Reshaping an antibody Fv against a Bradyrhizobium aminotransferase-fold enzyme

We begin with an antibody Fv resting against two helices and the neighboring loops of its target, a pyridoxal phosphate-dependent enzyme of the aminotransferase class I/II fold from Bradyrhizobium. The sequence shown may be just one domain of it.

Target: MLTGDQSFVGETVATYRARRDRTLARINAIPGLSCRPPDGAFYLYVNCAGLIGRMTLAGTRLESDSDVVMHLLEAAGVAVVQGTAYGLSPFFRASIATSQSALDEGTDRIARAVAELR

Starting design: VH: EVQLVESGGGVVQPGGSLRLSCAASGFDFSEYSMSWIRQAPGKGLEWVSGITYFRGLKYYRDSVKGRFTISRDNSRKTLYLQMNSLRAEDTAVYYCARARLGADDLYTMDYWGQGTTVTVSS VL: DIVMTQTPLSLPVTPGEPASISCRSNQDLTARDDNAFLEWYLQKPGQSPRLLIYKASNRFSGVPDRFSGSGAGTDFTLRISRVEAEDVGVYYCMQNLRVPFTFGQGTKVDIK

Here is the predicted structure of the unmutated complex.
Amino acid sequence: MLTGDQSFVGETVATYRARRDRTLARINAIPGLSCRPPDGAFYLYVNCAGLIGRMTLAGTRLESDSDVVMHLLEAAGVAVVQGTAYGLSPFFRASIATSQSALDEGTDRIARAVAELR
Amino acid sequence: EVQLVESGGGVVQPGGSLRLSCAASGFDFSEYSMSWIRQAPGKGLEWVSGITYFRGLKYYRDSVKGRFTISRDNSRKTLYLQMNSLRAEDTAVYYCARARLGADDLYTMDYWGQGTTVTVSS
Amino acid sequence: DIVMTQTPLSLPVTPGEPASISCRSNQDLTARDDNAFLEWYLQKPGQSPRLLIYKASNRFSGVPDRFSGSGAGTDFTLRISRVEAEDVGVYYCMQNLRVPFTFGQGTKVDIK
Repeated sequence: MLTGDQSFVGETVATYRARRDRTLARINAIPGLSCRPPDGAFYLYVNCAGLIGRMTLAGTRLESDSDVVMHLLEAAGVAVVQGTAYGLSPFFRASIATSQSALDEGTDRIARAVAELR
Repeated sequence: EVQLVESGGGVVQPGGSLRLSCAASGFDFSEYSMSWIRQAPGKGLEWVSGITYFRGLKYYRDSVKGRFTISRDNSRKTLYLQMNSLRAEDTAVYYCARARLGADDLYTMDYWGQGTTVTVSS
Repeated sequence: DIVMTQTPLSLPVTPGEPASISCRSNQDLTARDDNAFLEWYLQKPGQSPRLLIYKASNRFSGVPDRFSGSGAGTDFTLRISRVEAEDVGVYYCMQNLRVPFTFGQGTKVDIK
């Protein structure tokens, strides 16, 4: 109760769902990304088809979800799992098992990394 | 009020080194990408280098690659350009500029400093 | 590198009259959603450059509405609908589609 991290203090299913739903809405606001509501509590499965074919500032074309994942790591420092690794292309999997502030920062970084693409 | 103040310019011989600084205030420095742009006497503008807000992905024009290093210190709100192996063609006023914050507008240079002069002559 | 070519390089103007500056690139600057990665900057005498237009046609905050940008692909225009004395200086177009970012040569606008 004297901690600064509210994600672990007495959380209810409804509170956790609200954090998930906020992050889902923020992802869906990023041009080129879309995400359906997930069945579970741990992951978002983000469709990145809208980024395939775009170019980085250095002129590298993104040709797969693996390329998208690499771009997010390099440009935004956000680690996600490419859909090719679990048989779902072109998607990436993002964990949402963390605080709302960390989720907000991560989605802001993703948005800015996507904005760099041409 | 956004302010960018460059310093560290001067006169050096060819082959010499200088380190430029750009002190930032009036905005959250850590959230902005930054660029260096130069202007030779009587000439137009030339983009030199850029650095992203996070982790500092760095970009350079080809003529300075390997000689110039862009860096940032977010705790000091300062952008740097280390210039080595200077040549006469590097003589210019050097400006720092911040990239506009926003998903659509990265690398739109919305605020510029006053510039610092670098002269490379024998 | 993407080459940006401005015309004219010198543009004498009469206050109250319109003015136009052309910028041409050797590569298509249009990306997804028809956005063009083309910007306009003004450097007034003795001052640092300042942003006027981004994405070919969007005025930056505080830029008077007498300034407008248009164009797509490789051909772009900055228009001043009614030139004022304070508009003198050198105008640059710039592409930010891909590094290295590159400027045109500049167009010097002066009062006749």

Numbering runs sequentially along each chain, and antibody residues are labeled VH or VL. Every structure here is a prediction, and every outcome comes from scoring a modelled interface, with nothing measured.

On the heavy side, VH F54 and VH L57 cover target residues E74 to G77, while VH E31 forms a salt bridge with target R112 and VH Y53 leans on that same arginine. VH L106 and VH Y107 reach target A115 and E116. The light chain gathers around R118, the target's last residue, and VL R32 lies against target R54. The two chains meet at target L57, which touches VH Y59, VH Y107, VL V99 and VL F101. This design is our first lead.

1. The first variant combines VL R32L and VL F101W, and it is a poorer predicted binder. The arginine had rested on target R54 despite their like charges, and the phenylalanine on target L57. The variant cannot be placed reliably, so we cannot tell whether the shorter leucine or the bulkier tryptophan is responsible. We keep the starting design.

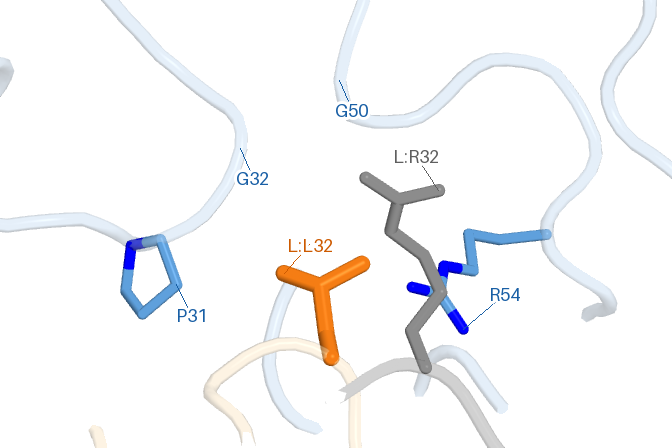
VL R32L near target G50 and R54, with the old side chain in gray, the new one in orange and target residues in blue. These views use one predicted model apiece and draw its polar contacts as dashes; the discussion ignores those that don't recur across predictions.

2. Next come VL F37L, VL N96L and VL V99L, together predicted to be neutral. VL L37 still lies against target R118, and VL L96 keeps the hydrogen bond to it, which comes from the backbone. VL L99 still touches target L57 but loses the backbone pairing that valine had. Elsewhere, VL R32 gains hydrogen bonds while VH F54 and VH L57 give up some packing. Gains and losses may cancel, and the lead stands.

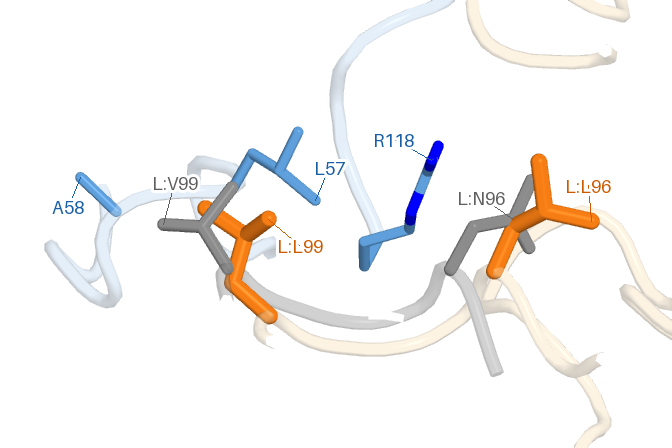
VL N96L and VL V99L with target L57, A58 and R118.

3. With VL A31W alone, the score is essentially unchanged. Alanine touched target R118, whereas tryptophan finds no lasting contact. That small contact seems dispensable and the extra bulk unused, so we leave the mutation behind.

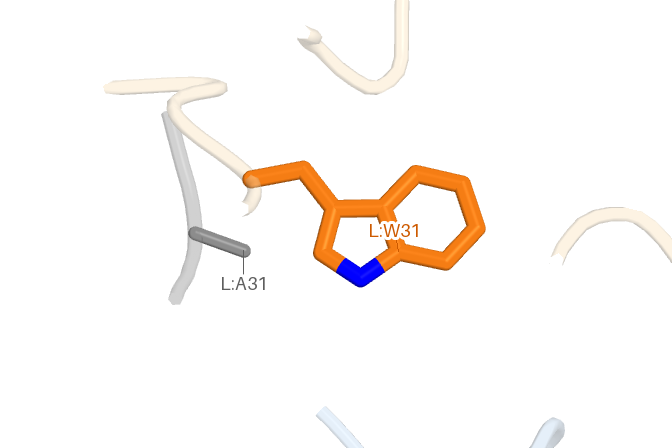
VL A31W, with the old binder laid onto the new pose and no target residue near enough to draw.

4. Combining VH D104G, VH Y107G and VL V99R gives a variant predicted to bind far more weakly. The aspartate had no regular partner, but the tyrosine and valine both flanked target L57, and the tyrosine also reached target E116. No trustworthy pose emerges. Plausibly, removing a ring and adding a charge spoils the nonpolar surroundings of that leucine, and the new glycines may also loosen CDR-H3. We discard all three.

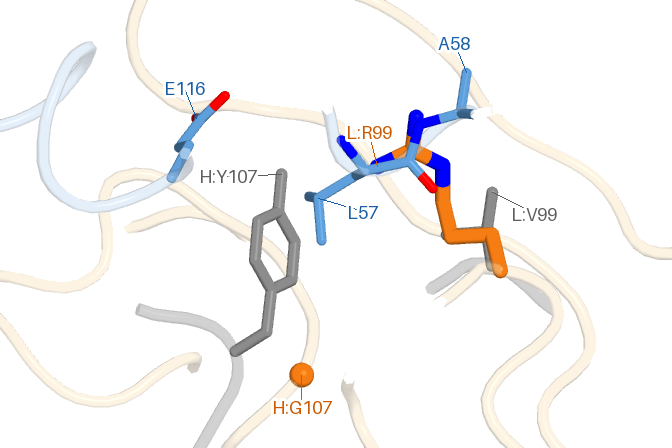
VL V99R and VH Y107G near target L57, A58 and E116, with the variant laid onto the earlier design's pose.

5. VH F54W with VH L57E scores about level with the current lead. The larger ring exchanges target G77 and R109 for A75 and R112, keeping A76. The glutamate gives up leucine's packing on target E74 and A75 and sits near target E116, a like charge. Meanwhile VH R55 moves onto the helix and hydrogen bonds to the backbone of target E74, perhaps compensating. Neither mutation is kept.

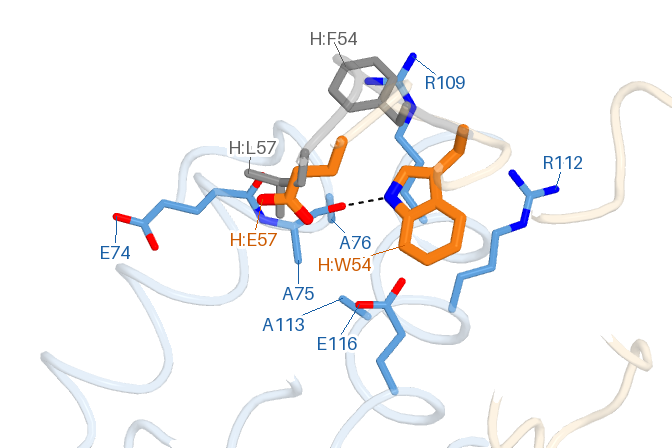
VH F54W and VH L57E among target E74, A75, A76, R109, R112 and E116.

6. VL N96T is predicted to be neutral. Threonine makes the same backbone hydrogen bond to target R118 that asparagine and leucine do, which suggests that the side chain matters little here. Asparagine stays.

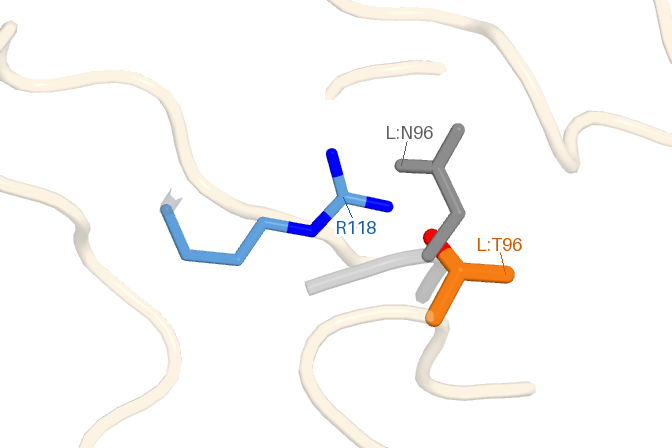
VL N96T beside target R118.

7. The trio VH F54Y, VL R32L and VL F37Y is inferior by the score. Hydroxyls are added to rings that lay against target A76, G77 and R109 in VH and target R118 in VL, while the arginine facing target R54 is shortened. The resulting pose is too uncertain to read. Both variants carrying VL R32L have fallen back, which casts suspicion on it without isolating it. The lead is unchanged.

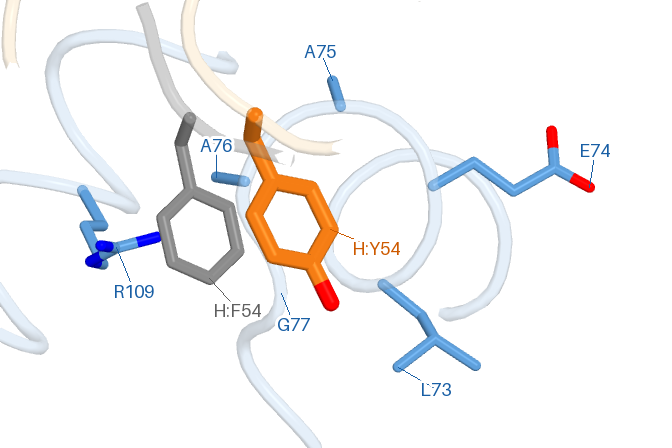
VH F54Y near target A75, A76, G77 and R109.

8. Pairing VH R55L with VH L101I yields a better predicted binder. The arginine had no consistent contact in the lead, whereas leucine settles on target A75 and A76, small nonpolar residues that suit an aliphatic partner. VH position 101 stays peripheral, grazing target E116 instead of R112. VL L97 and VL R98 also pick up target M55 and G59, though VH E31 loses its backbone bond to target R112. Covering the alanines is an attractive explanation, but the mutations arrive together. Both go into the new lead.

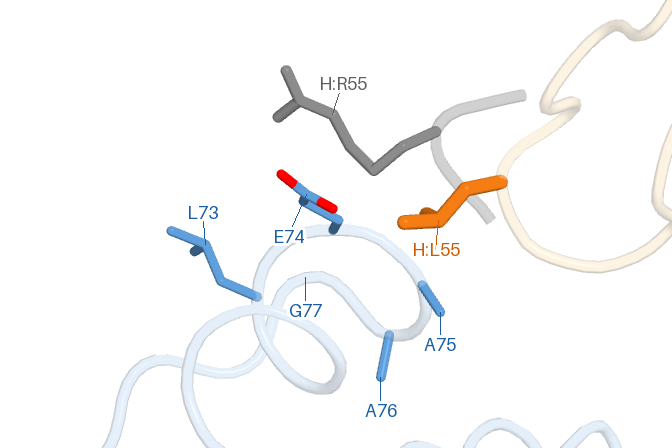
VH R55L beside target E74, A75, A76 and G77.

9. Now we add VH F54L, VH L106G and VL A31G, and the variant is predicted to bind far more tightly. VH L54 touches target A76, R109 and R112, just as phenylalanine did. VH G106 preserves the backbone hydrogen bond to target R118 that leucine made in the lead, and VL G31 only brushes that residue. All three side chains shrink, so relief of crowding is possible, but the contacts do not explain a gain this large. This becomes the current lead.

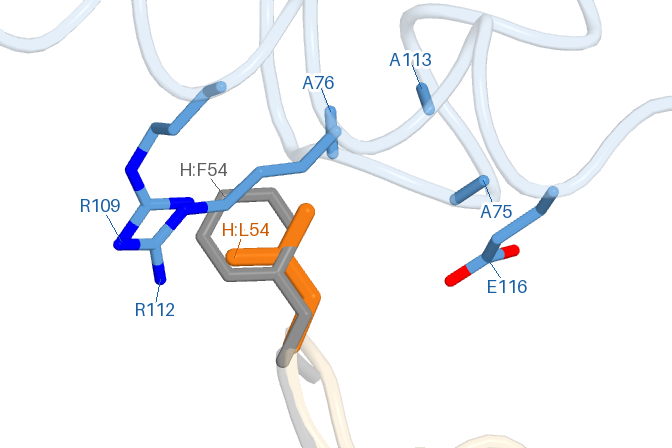
VH F54L with target A76, R109 and R112.

10. VH D105L, VH G106L and VL R32Y together leave predicted binding about where it was. VH position 105 loses a faint contact with target A115, and the restored VH L106 skims the target's tail without glycine's hydrogen bond. In the lead, VL R32 lies against target R54 and R118 and bonds to the backbone of L117 and R118. Tyrosine keeps the packing and the R118 pairing, sheds the like charge and hydrogen bonds to target R54. It looks like a workable substitute, but we retain the lead.

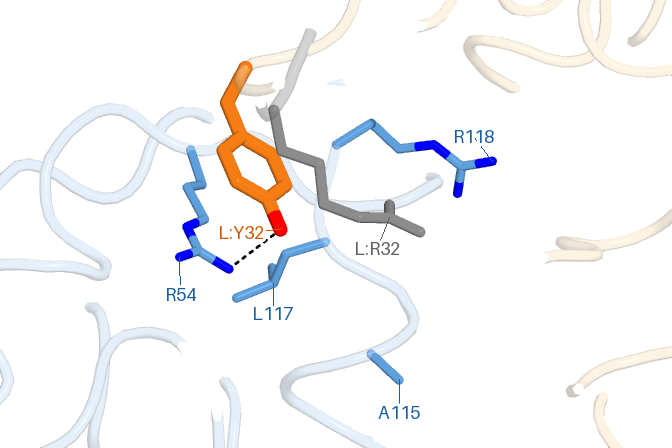
VL R32Y among target R54, A115, L117 and R118.

11. The combination of VH L55Q, VH G102L and VL R32G is predicted to be deleterious. Glutamine lets go of target A75 and A76, while VH position 102 remains marginal at target A115. VL G32 holds only the backbone pairing with target R118. A new salt bridge from VH D105 to target R118 does not rescue the variant. Lost packing in both chains is a likely cause, and nothing is carried forward.

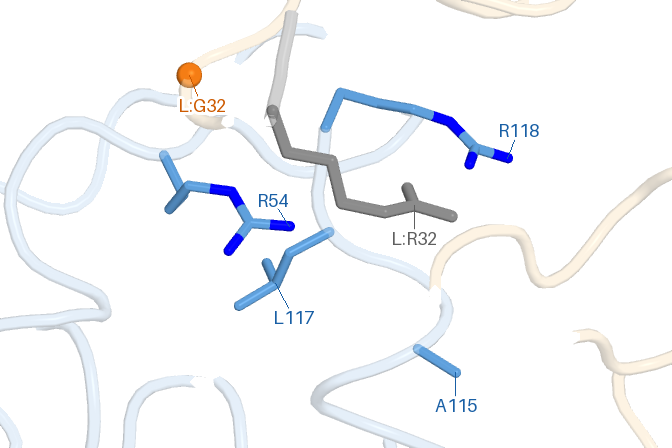
VL R32G with target R54, A115, L117 and R118.

12. For VH L55R, VH K58T and VL R32Y, the score shows no real change. The returning VH R55 leaves the target's alanines, and VH position 58 has no stable contact either way. VL Y32 again lies against target R54 and R118, while VH L57 regains target E74. So VH L55 can be given up in this setting, which tempers the credit we give it in variant 8. The lead holds.

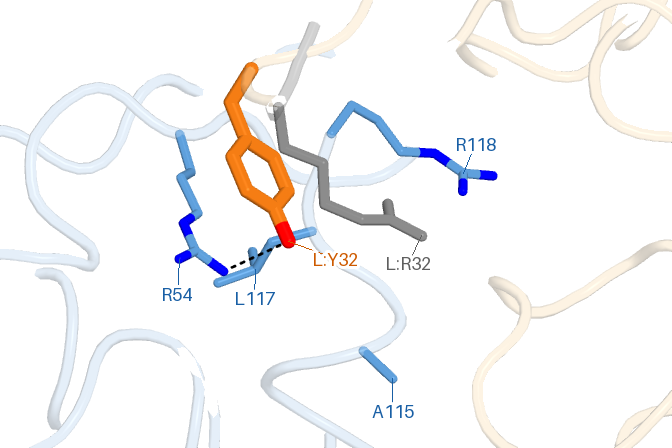
VL R32Y beside target R54, L117 and R118.

13. VH L57N, on its own, is superior by the score. Leucine touched target A75; asparagine instead hydrogen bonds to the backbone of target E74. Its neutral amide can donate to a backbone carbonyl, which the glutamate tried earlier cannot ordinarily do, and this probably accounts for the gain. The mutation joins the lead.

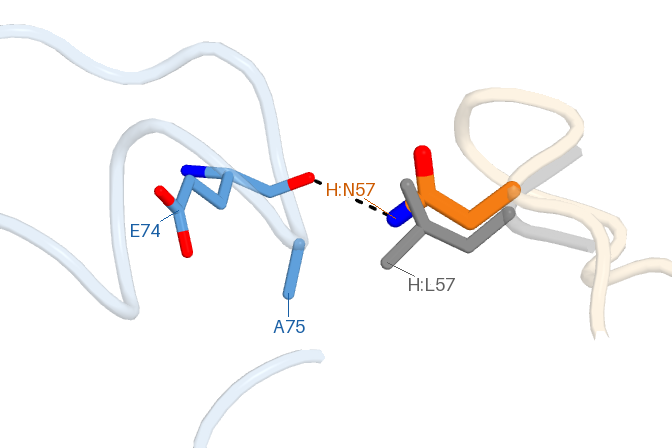
VH L57N next to target E74 and A75.

14. VH Y107D, VL R32Y and VL R98Q are jointly predicted to be neutral. Aspartate trades tyrosine's packing on target L57 for a salt bridge with target R118, so the ring is replaceable here. VL Y32 keeps its packing on target R54 and R118 but lacks arginine's bonds to the backbone of target A115 and L117. VL Q98 touches target G59 as arginine did. None is adopted.

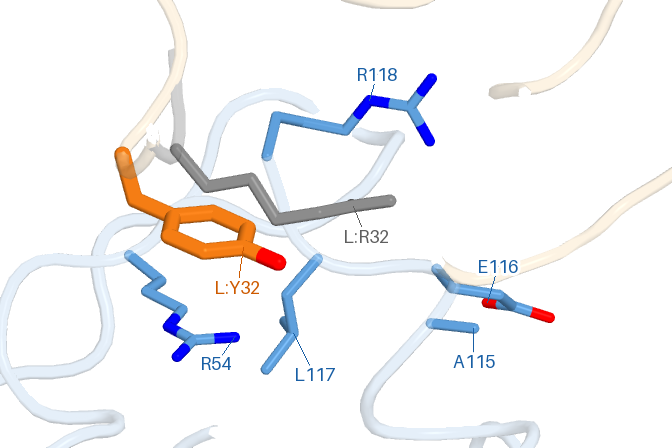
VL R32Y with target R54, A115, E116, L117 and R118.

The best design is therefore variant 13, a far better predicted binder than the start, with a confidently modelled interface. It carries VH F54L, R55L, L57N, L101I and L106G, plus VL A31G.

Final design: VH: EVQLVESGGGVVQPGGSLRLSCAASGFDFSEYSMSWIRQAPGKGLEWVSGITYLLGNKYYRDSVKGRFTISRDNSRKTLYLQMNSLRAEDTAVYYCARARIGADDGYTMDYWGQGTTVTVSS VL: DIVMTQTPLSLPVTPGEPASISCRSNQDLTGRDDNAFLEWYLQKPGQSPRLLIYKASNRFSGVPDRFSGSGAGTDFTLRISRVEAEDVGVYYCMQNLRVPFTFGQGTKVDIK

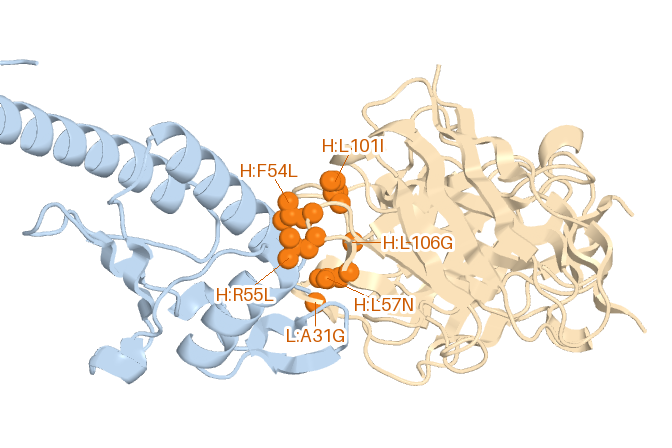
The whole final complex, with the target in pale blue, the binder in pale orange and side chains that differ from the start as orange spheres.

What does this target want? Over target A75 to G77 and R109, the predictions favor leucines at VH 54 and 55, though neither is tested alone. The clearest single preference is a neutral hydrogen-bond donor, asparagine, at VH 57, facing the backbone of target E74. VH E31 and VH Y53 hold target R112 throughout the improvement from start to finish, and are never varied.

Around target R54 and R118, the predictions favor a large side chain able to hydrogen bond at VL 32, either arginine or tyrosine, with VL F37 and VL L97 also supporting the target's last residue. Target L57 sits among VH Y59, VH Y107, VL V99 and VL F101, and pairs with the backbone of VL 99. Extra bulk at VL 31 or VH 106 shows no predicted benefit. The things to avoid, each seen only in combination, are leucine or glycine at VL 32, and stripping VH 107 to glycine while placing a charge at VL 99.